The target is Stf, side tail fibre-repeat-2 (bacteriophage lambda type, from an uncultured Caudovirales phage): MASNSQIAFTPLGDTLLVPAAAVASTGLQAPVYAKFDGQNVGQYRVINNGLNTVFLGTGPTAAIAEANAVAPAAGVPSAAIVLVPGTVEVLRFGAGTFFSGLAAAATTVFILPGQGI

The starting binder is an antibody Fv made of VH and VL: VH: QVQLVQSGAEVKKPGASVKVSCKGSGYTFYEYDIHWVRQAPGQRLEWIGEIITLYGKPKYNQKFKGRVTLTVDISASTAYMELSSLRSEDTAVYYCARINHSDDGGDYFDIWGQGTLVTVSS VL: DVVMTQSPLSLPVTPGEPASISCRSSQSLVGAFGKIMLNWYLQKPGQSPQLLIYGASTRFSGVPDRFSGSGSGTDFTLKISRVEAEDVGVYYCMQPLKLPFTFGQGTKVEIK

The site consists mostly of target loops rich in small residues, including A21 to V23, T26 to L28 and A103 to A106. Strands add hydrophobic side chains such as L16, F55 and L102, and a helix supplies the acidic E66. At the start, CDR-H2 of VH covers the area around T26, CDR-H3 meets A21, and CDR-L1 of VL rests on the patch around F55 and L102.

Binder residues are marked VH or VL and numbered sequentially along each chain. All structures here are models, and each gain or loss of binding is computed, not measured.

## Trial 1: VH 102

VH S102->R reduces predicted binding relative to the start. The serine, in CDR-H3, just grazes target A105 and A106, and the arginine variant cannot be placed reliably. Two alanines offer no counter-charge, so a long, positive side chain is probably a poor match.

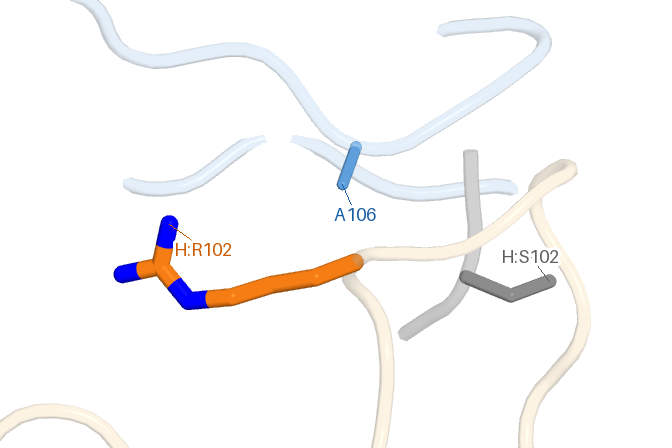
VH S102->R is overlaid on the earlier pose near target A106, with the old side chain gray, the new one orange and the target blue. Each close-up shows one of several predicted models, with close polar atoms joined by dashes; the description keeps to bonds found in a majority of the models.

## Trial 2: VH 102 and 104

With VH S102->D/D104->A, predicted binding is greatly reduced. Both original residues lightly touch target A105, and the serine also reaches A106. The new contacts are uncertain. The pair effectively moves a negative charge along CDR-H3, perhaps to a place where it is less well hydrated, but the two effects cannot be separated.

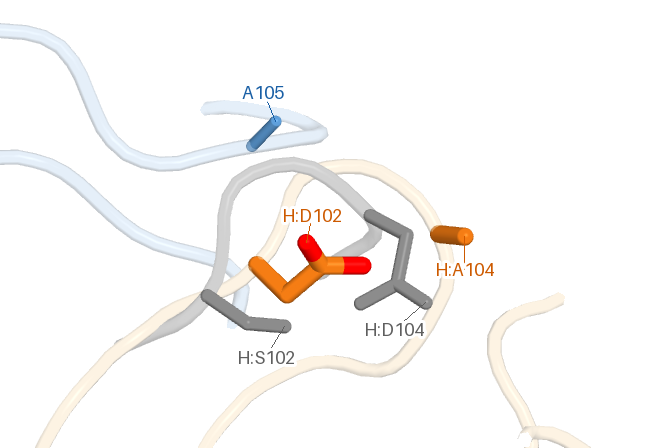
VH S102->D/D104->A is shown with target A105.

## Trial 3: VH 55 and VL 97

VH Y55->L/VL L97->I sharply reduces predicted binding. VH Y55 lies against target L16 and L28 and forms a hydrogen bond to the backbone of L17, whereas VL L97 only brushes target V23. The variant has no dependable pose. Leucine at VH 55 remains hydrophobic but lacks both ring and hydroxyl, making it the likelier cause, though this trial does not isolate it.

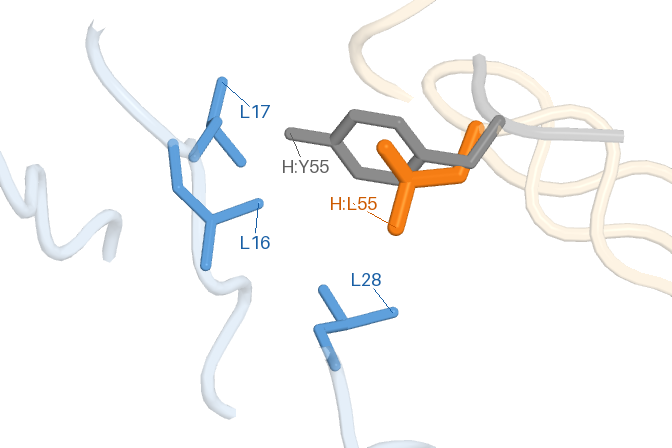
VH Y55->L appears beside target L16, L17 and L28.

## Trial 4: VL 33

Predicted binding is much reduced by VL F33->K. This CDR-L1 phenylalanine nestles among target F55, A71, L102, A103 and A104, a nonpolar patch well suited to an aromatic ring. Where the lysine would sit is unclear, but it presumably gives up that broad packing and brings a charge that is costly to bury.

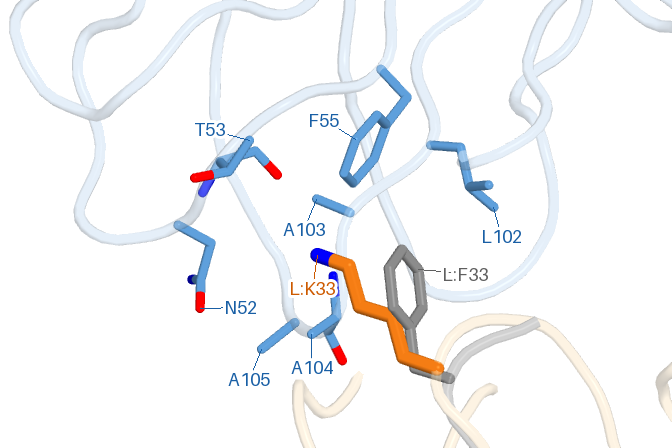
VL F33->K is laid onto the earlier pose among target F55, L102, A103, A104 and their neighbours.

## Trial 5: VH 52

VH I52->P brings a large reduction in predicted binding. The isoleucine presses against target T26, and no trustworthy arrangement emerges for its replacement. Proline has less reach, restricts the backbone and lacks an amide hydrogen, so it may both lose the contact and distort CDR-H2.

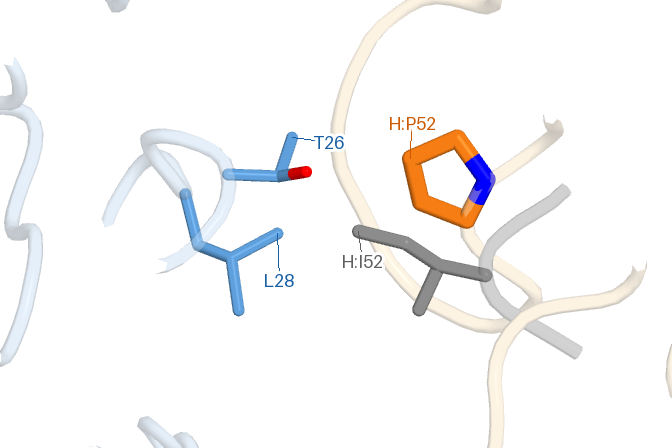
VH I52->P is shown with target T26 and L28.

## Trial 6: VH 55 and VL 37

After VH Y55->W/VL M37->I, predicted binding is greatly reduced. Tryptophan is aromatic, but its larger rings may not fit against target L16 and L28 while reproducing tyrosine's hydrogen bond to L17. At VL 37, a flexible methionine that skims target V23 becomes a stiffer, branched residue. The new contacts are unresolved, and either change could be responsible.

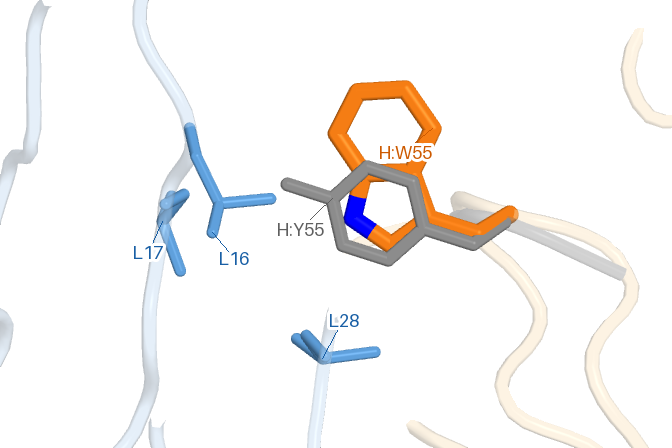
VH Y55->W is superimposed on the earlier pose beside target L16, L17 and L28.

## Trial 7: VH 57

Predicted binding is reduced with VH K57->H. The lysine runs along target T26 and donates a hydrogen bond to the backbone of G27. Histidine can also donate hydrogen bonds, but it is shorter and less flexible. Its placement is uncertain, so insufficient reach is only a plausible explanation.

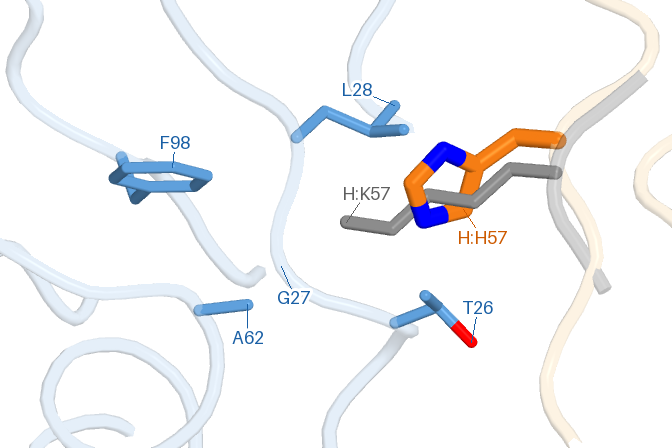
VH K57->H is drawn with target T26, G27, L28, A62 and F98.

## Trial 8: VL 97

On its own, VL L97->I reduces predicted binding. The leucine in CDR-L3 makes only glancing contact with target V23, and the isoleucine cannot be located with confidence, so the contacts explain little. The loss is smaller than in trial 3, which suggests that VH Y55->L added a cost of its own there.

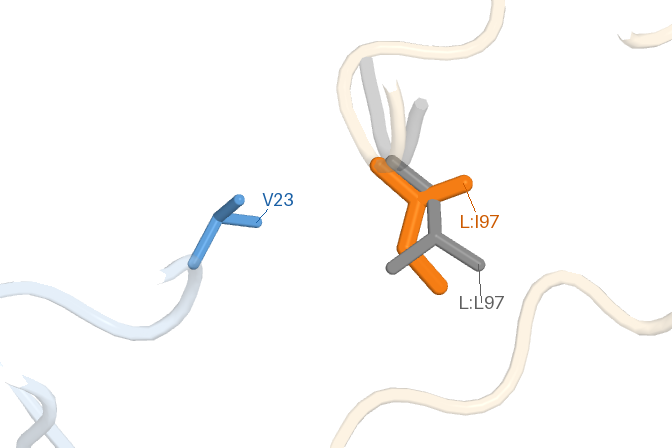
VL L97->I appears next to target V23.

## Trial 9: VH 101

VH H101->L leaves predicted binding reduced. The histidine rests against target A21, while the leucine variant yields no reliable pose. Leucine would seem a reasonable partner for alanine, and the contacts do not account for this result.

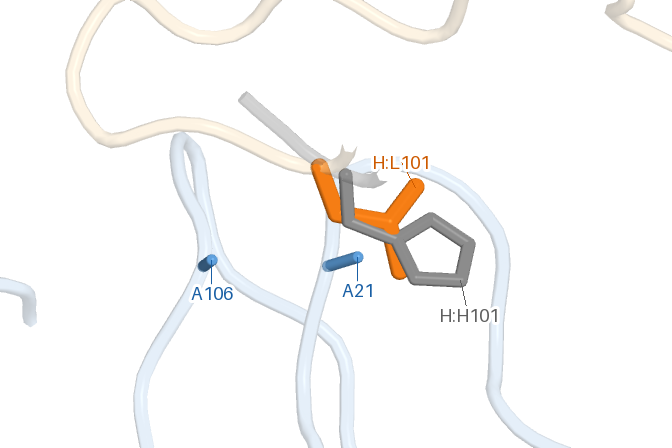
VH H101->L is shown with target A21 and A106.

## Trial 10: VH 55

With VH Y55->R alone, predicted binding is sharply reduced. Tyrosine combines a ring against target L16 and L28 with a hydrogen bond to the L17 backbone. Arginine, whose position is unresolved, could donate such a bond, but its charged tip probably suits the two leucines poorly. This single change supports the importance of the tyrosine more directly than the earlier pairs do.

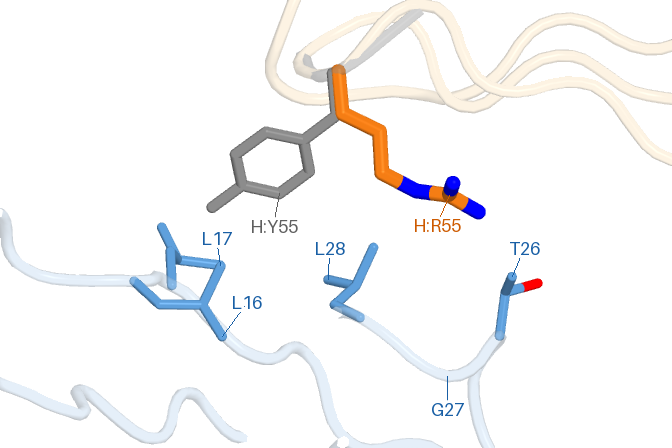
VH Y55->R is overlaid on the earlier pose with target L16, L17, T26, G27 and L28.

## Trial 11: VH 59

VH K59->F greatly reduces predicted binding. The lysine leans on target T26 and forms a salt bridge with E66. The variant's contacts are unknown, but phenylalanine cannot pair with a carboxylate, so the lost salt bridge is a likely cause. The starting design remains the best design so far.

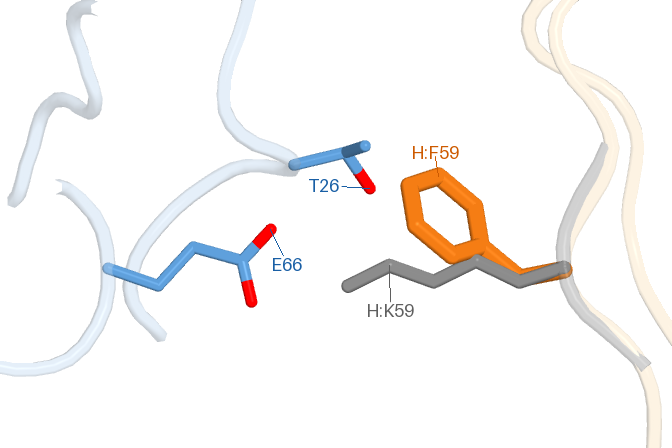
VH K59->F is laid onto the earlier pose near target T26 and E66.

## Trial 12: VH 107

Predicted binding is improved by VH D107->M. The aspartate in CDR-H3 only grazes target A21 and V23, whereas methionine settles against V23. The gain probably comes from replacing a charge beside nonpolar residues with a flexible hydrophobic chain that can mould itself to them. This variant becomes the best design so far.

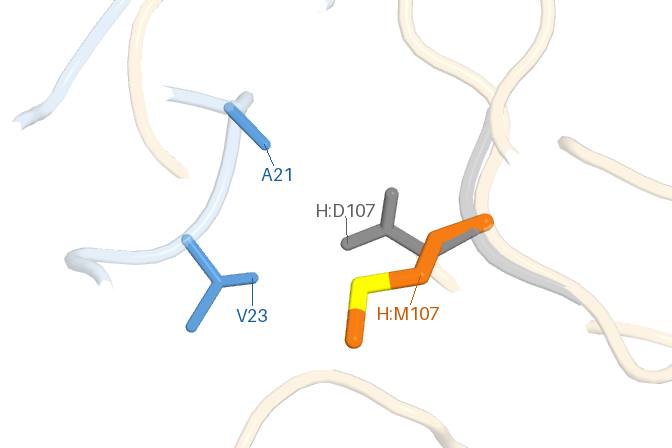
VH D107->M is shown with target A21 and V23.

## Trial 13: VH 103 and 104

Adding VH D103->F/D104->Y strongly reduces predicted binding. In the best design so far, these aspartates lightly touch target A105 and A104 respectively, and the aromatic replacements have no dependable placement. Two large rings may crowd the loop, or the aspartates may help maintain its shape and hydration. Neither change is kept, and their separate effects are unknown.

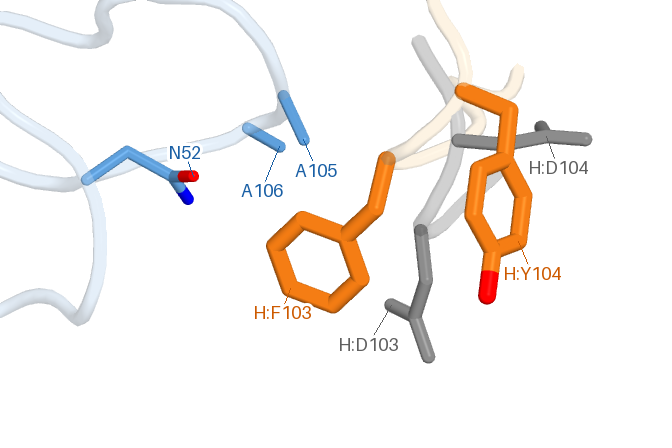
VH D103->F/D104->Y is superimposed on the earlier pose beside target N52, A105 and A106.

## Trial 14: VH 101 and VL 31

VH H101->L/VL G31->A improves predicted binding. The histidine, which in this background lies against target A106, gives way to a leucine against A21. VL G31 has no consistent contact, while the alanine brushes target A22 and V23. Nearby, VH S102 gains a backbone-to-backbone hydrogen bond with target A106, and VL F33 and VL K35 both gain packing against target A22, suggesting that the two loops seat more closely.

The same leucine was unfavourable in trial 9. It now has both VL A31 and VH M107 for company, so either its effect depends on context or the alanine outweighs its cost. Both changes are carried forward.

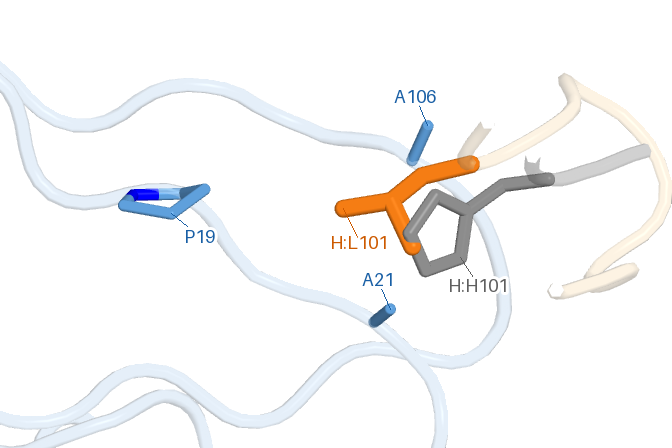
VH H101->L appears with target P19, A21 and A106.

## Trial 15: VH 99

With VH I99->Y, predicted binding is improved. Neither residue makes a steady contact with the target, but VH M107 now also packs against target A21. The effect appears indirect: the larger ring may support CDR-H3 in a shape that presents the methionine better. The tyrosine joins the best design so far.

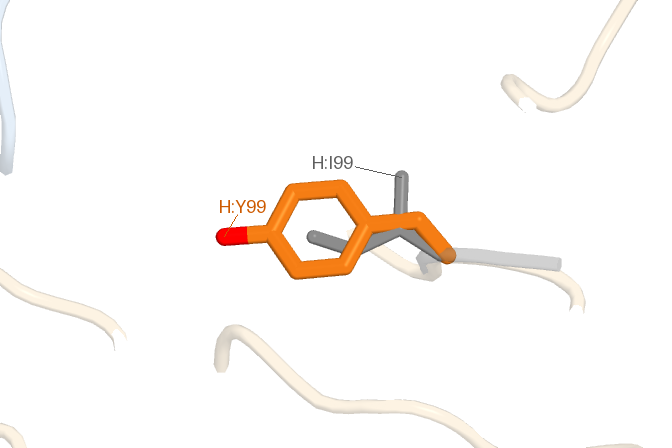
VH I99->Y is shown with no target residue close enough to draw.

## Trial 16: VL 32 and 96

Predicted binding is greatly reduced by VL A32->V/P96->F. The alanine fits against target L102 and the proline skims V23, while the contacts of their replacements cannot be established. Both changes add bulk where there may be little room, and removing proline could also reshape CDR-L3. The loss cannot be assigned to one of them, and both are dropped.

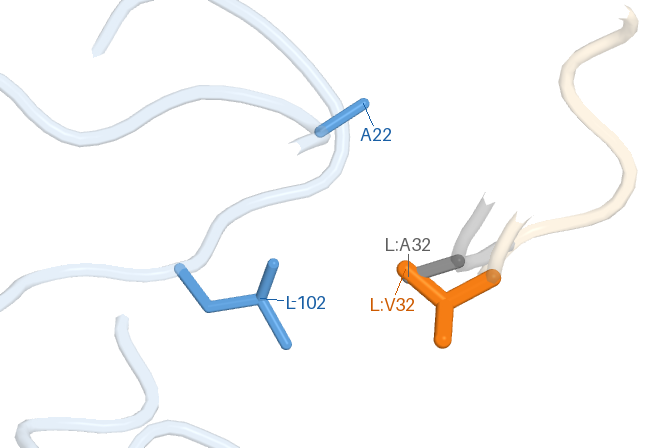
VL A32->V is drawn with target A22 and L102.

## Trial 17: VH 105

VH G105->I causes a large reduction in predicted binding. The glycine lies just within reach of target A104 and A105, and the variant has no reliable pose. Glycine permits close approach and backbone angles that a branched residue resists, so isoleucine may collide with the target or disrupt the CDR-H3 turn. The glycine stays.

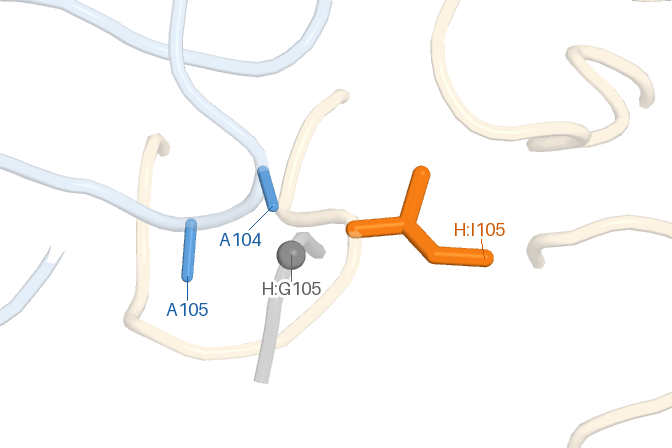
VH G105->I is shown beside target A104 and A105.

## What the predictions favor

The best design overall comes from trial 15 and carries VH I99->Y/H101->L/D107->M and VL G31->A. Its predicted binding is greatly improved over the start, and its interface is modelled with moderate confidence.

Its sequence is: VH: QVQLVQSGAEVKKPGASVKVSCKGSGYTFYEYDIHWVRQAPGQRLEWIGEIITLYGKPKYNQKFKGRVTLTVDISASTAYMELSSLRSEDTAVYYCARYNLSDDGGMYFDIWGQGTLVTVSS VL: DVVMTQSPLSLPVTPGEPASISCRSSQSLVAAFGKIMLNWYLQKPGQSPQLLIYGASTRFSGVPDRFSGSGSGTDFTLKISRVEAEDVGVYYCMQPLKLPFTFGQGTKVEIK

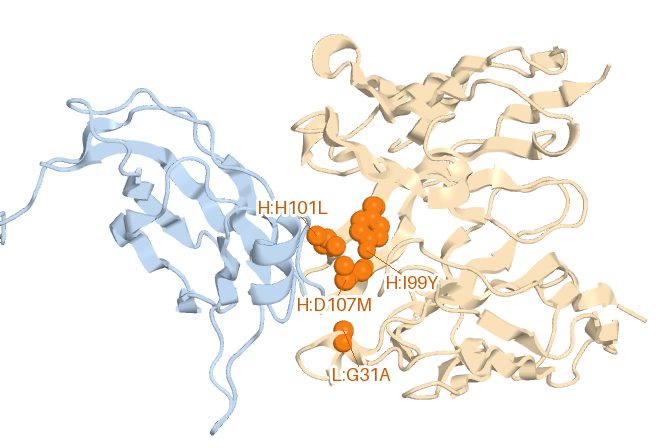
The whole final complex shows the target in pale blue and the binder in pale orange, with side chains that differ from the start as orange spheres.

The predictions favor two aromatic anchors: VL F33 on the nonpolar patch around target F55 and L102, and VH Y55 against target L16 and L28, with its hydrogen bond to the L17 backbone. Around target T26, they favor hydrophobic VH I52 and two lysines, VH K57 to reach the target's G27 backbone and VH K59 to pair with its E66.

At target A21 to V23, the preference is for nonpolar partners: methionine at VH 107 and, in that setting, VH L101 together with VL A31. Tyrosine at VH 99 seems to help indirectly. Beside target A104 to A106, the models prefer the small VH S102 and VH G105, with the serine bonding through its backbone.

The predictions argue against charges at the aromatic anchors, proline at VH 52, replacing either CDR-H2 lysine at the interface, isoleucine at VL 97, and bulky side chains across VH 102 to 105. Enlarging VL 32 and 96 together is also disfavoured. Added hydrophobicity appears to help where it meets a nonpolar surface with room to spare and leaves the existing hydrogen bonds and salt bridge intact.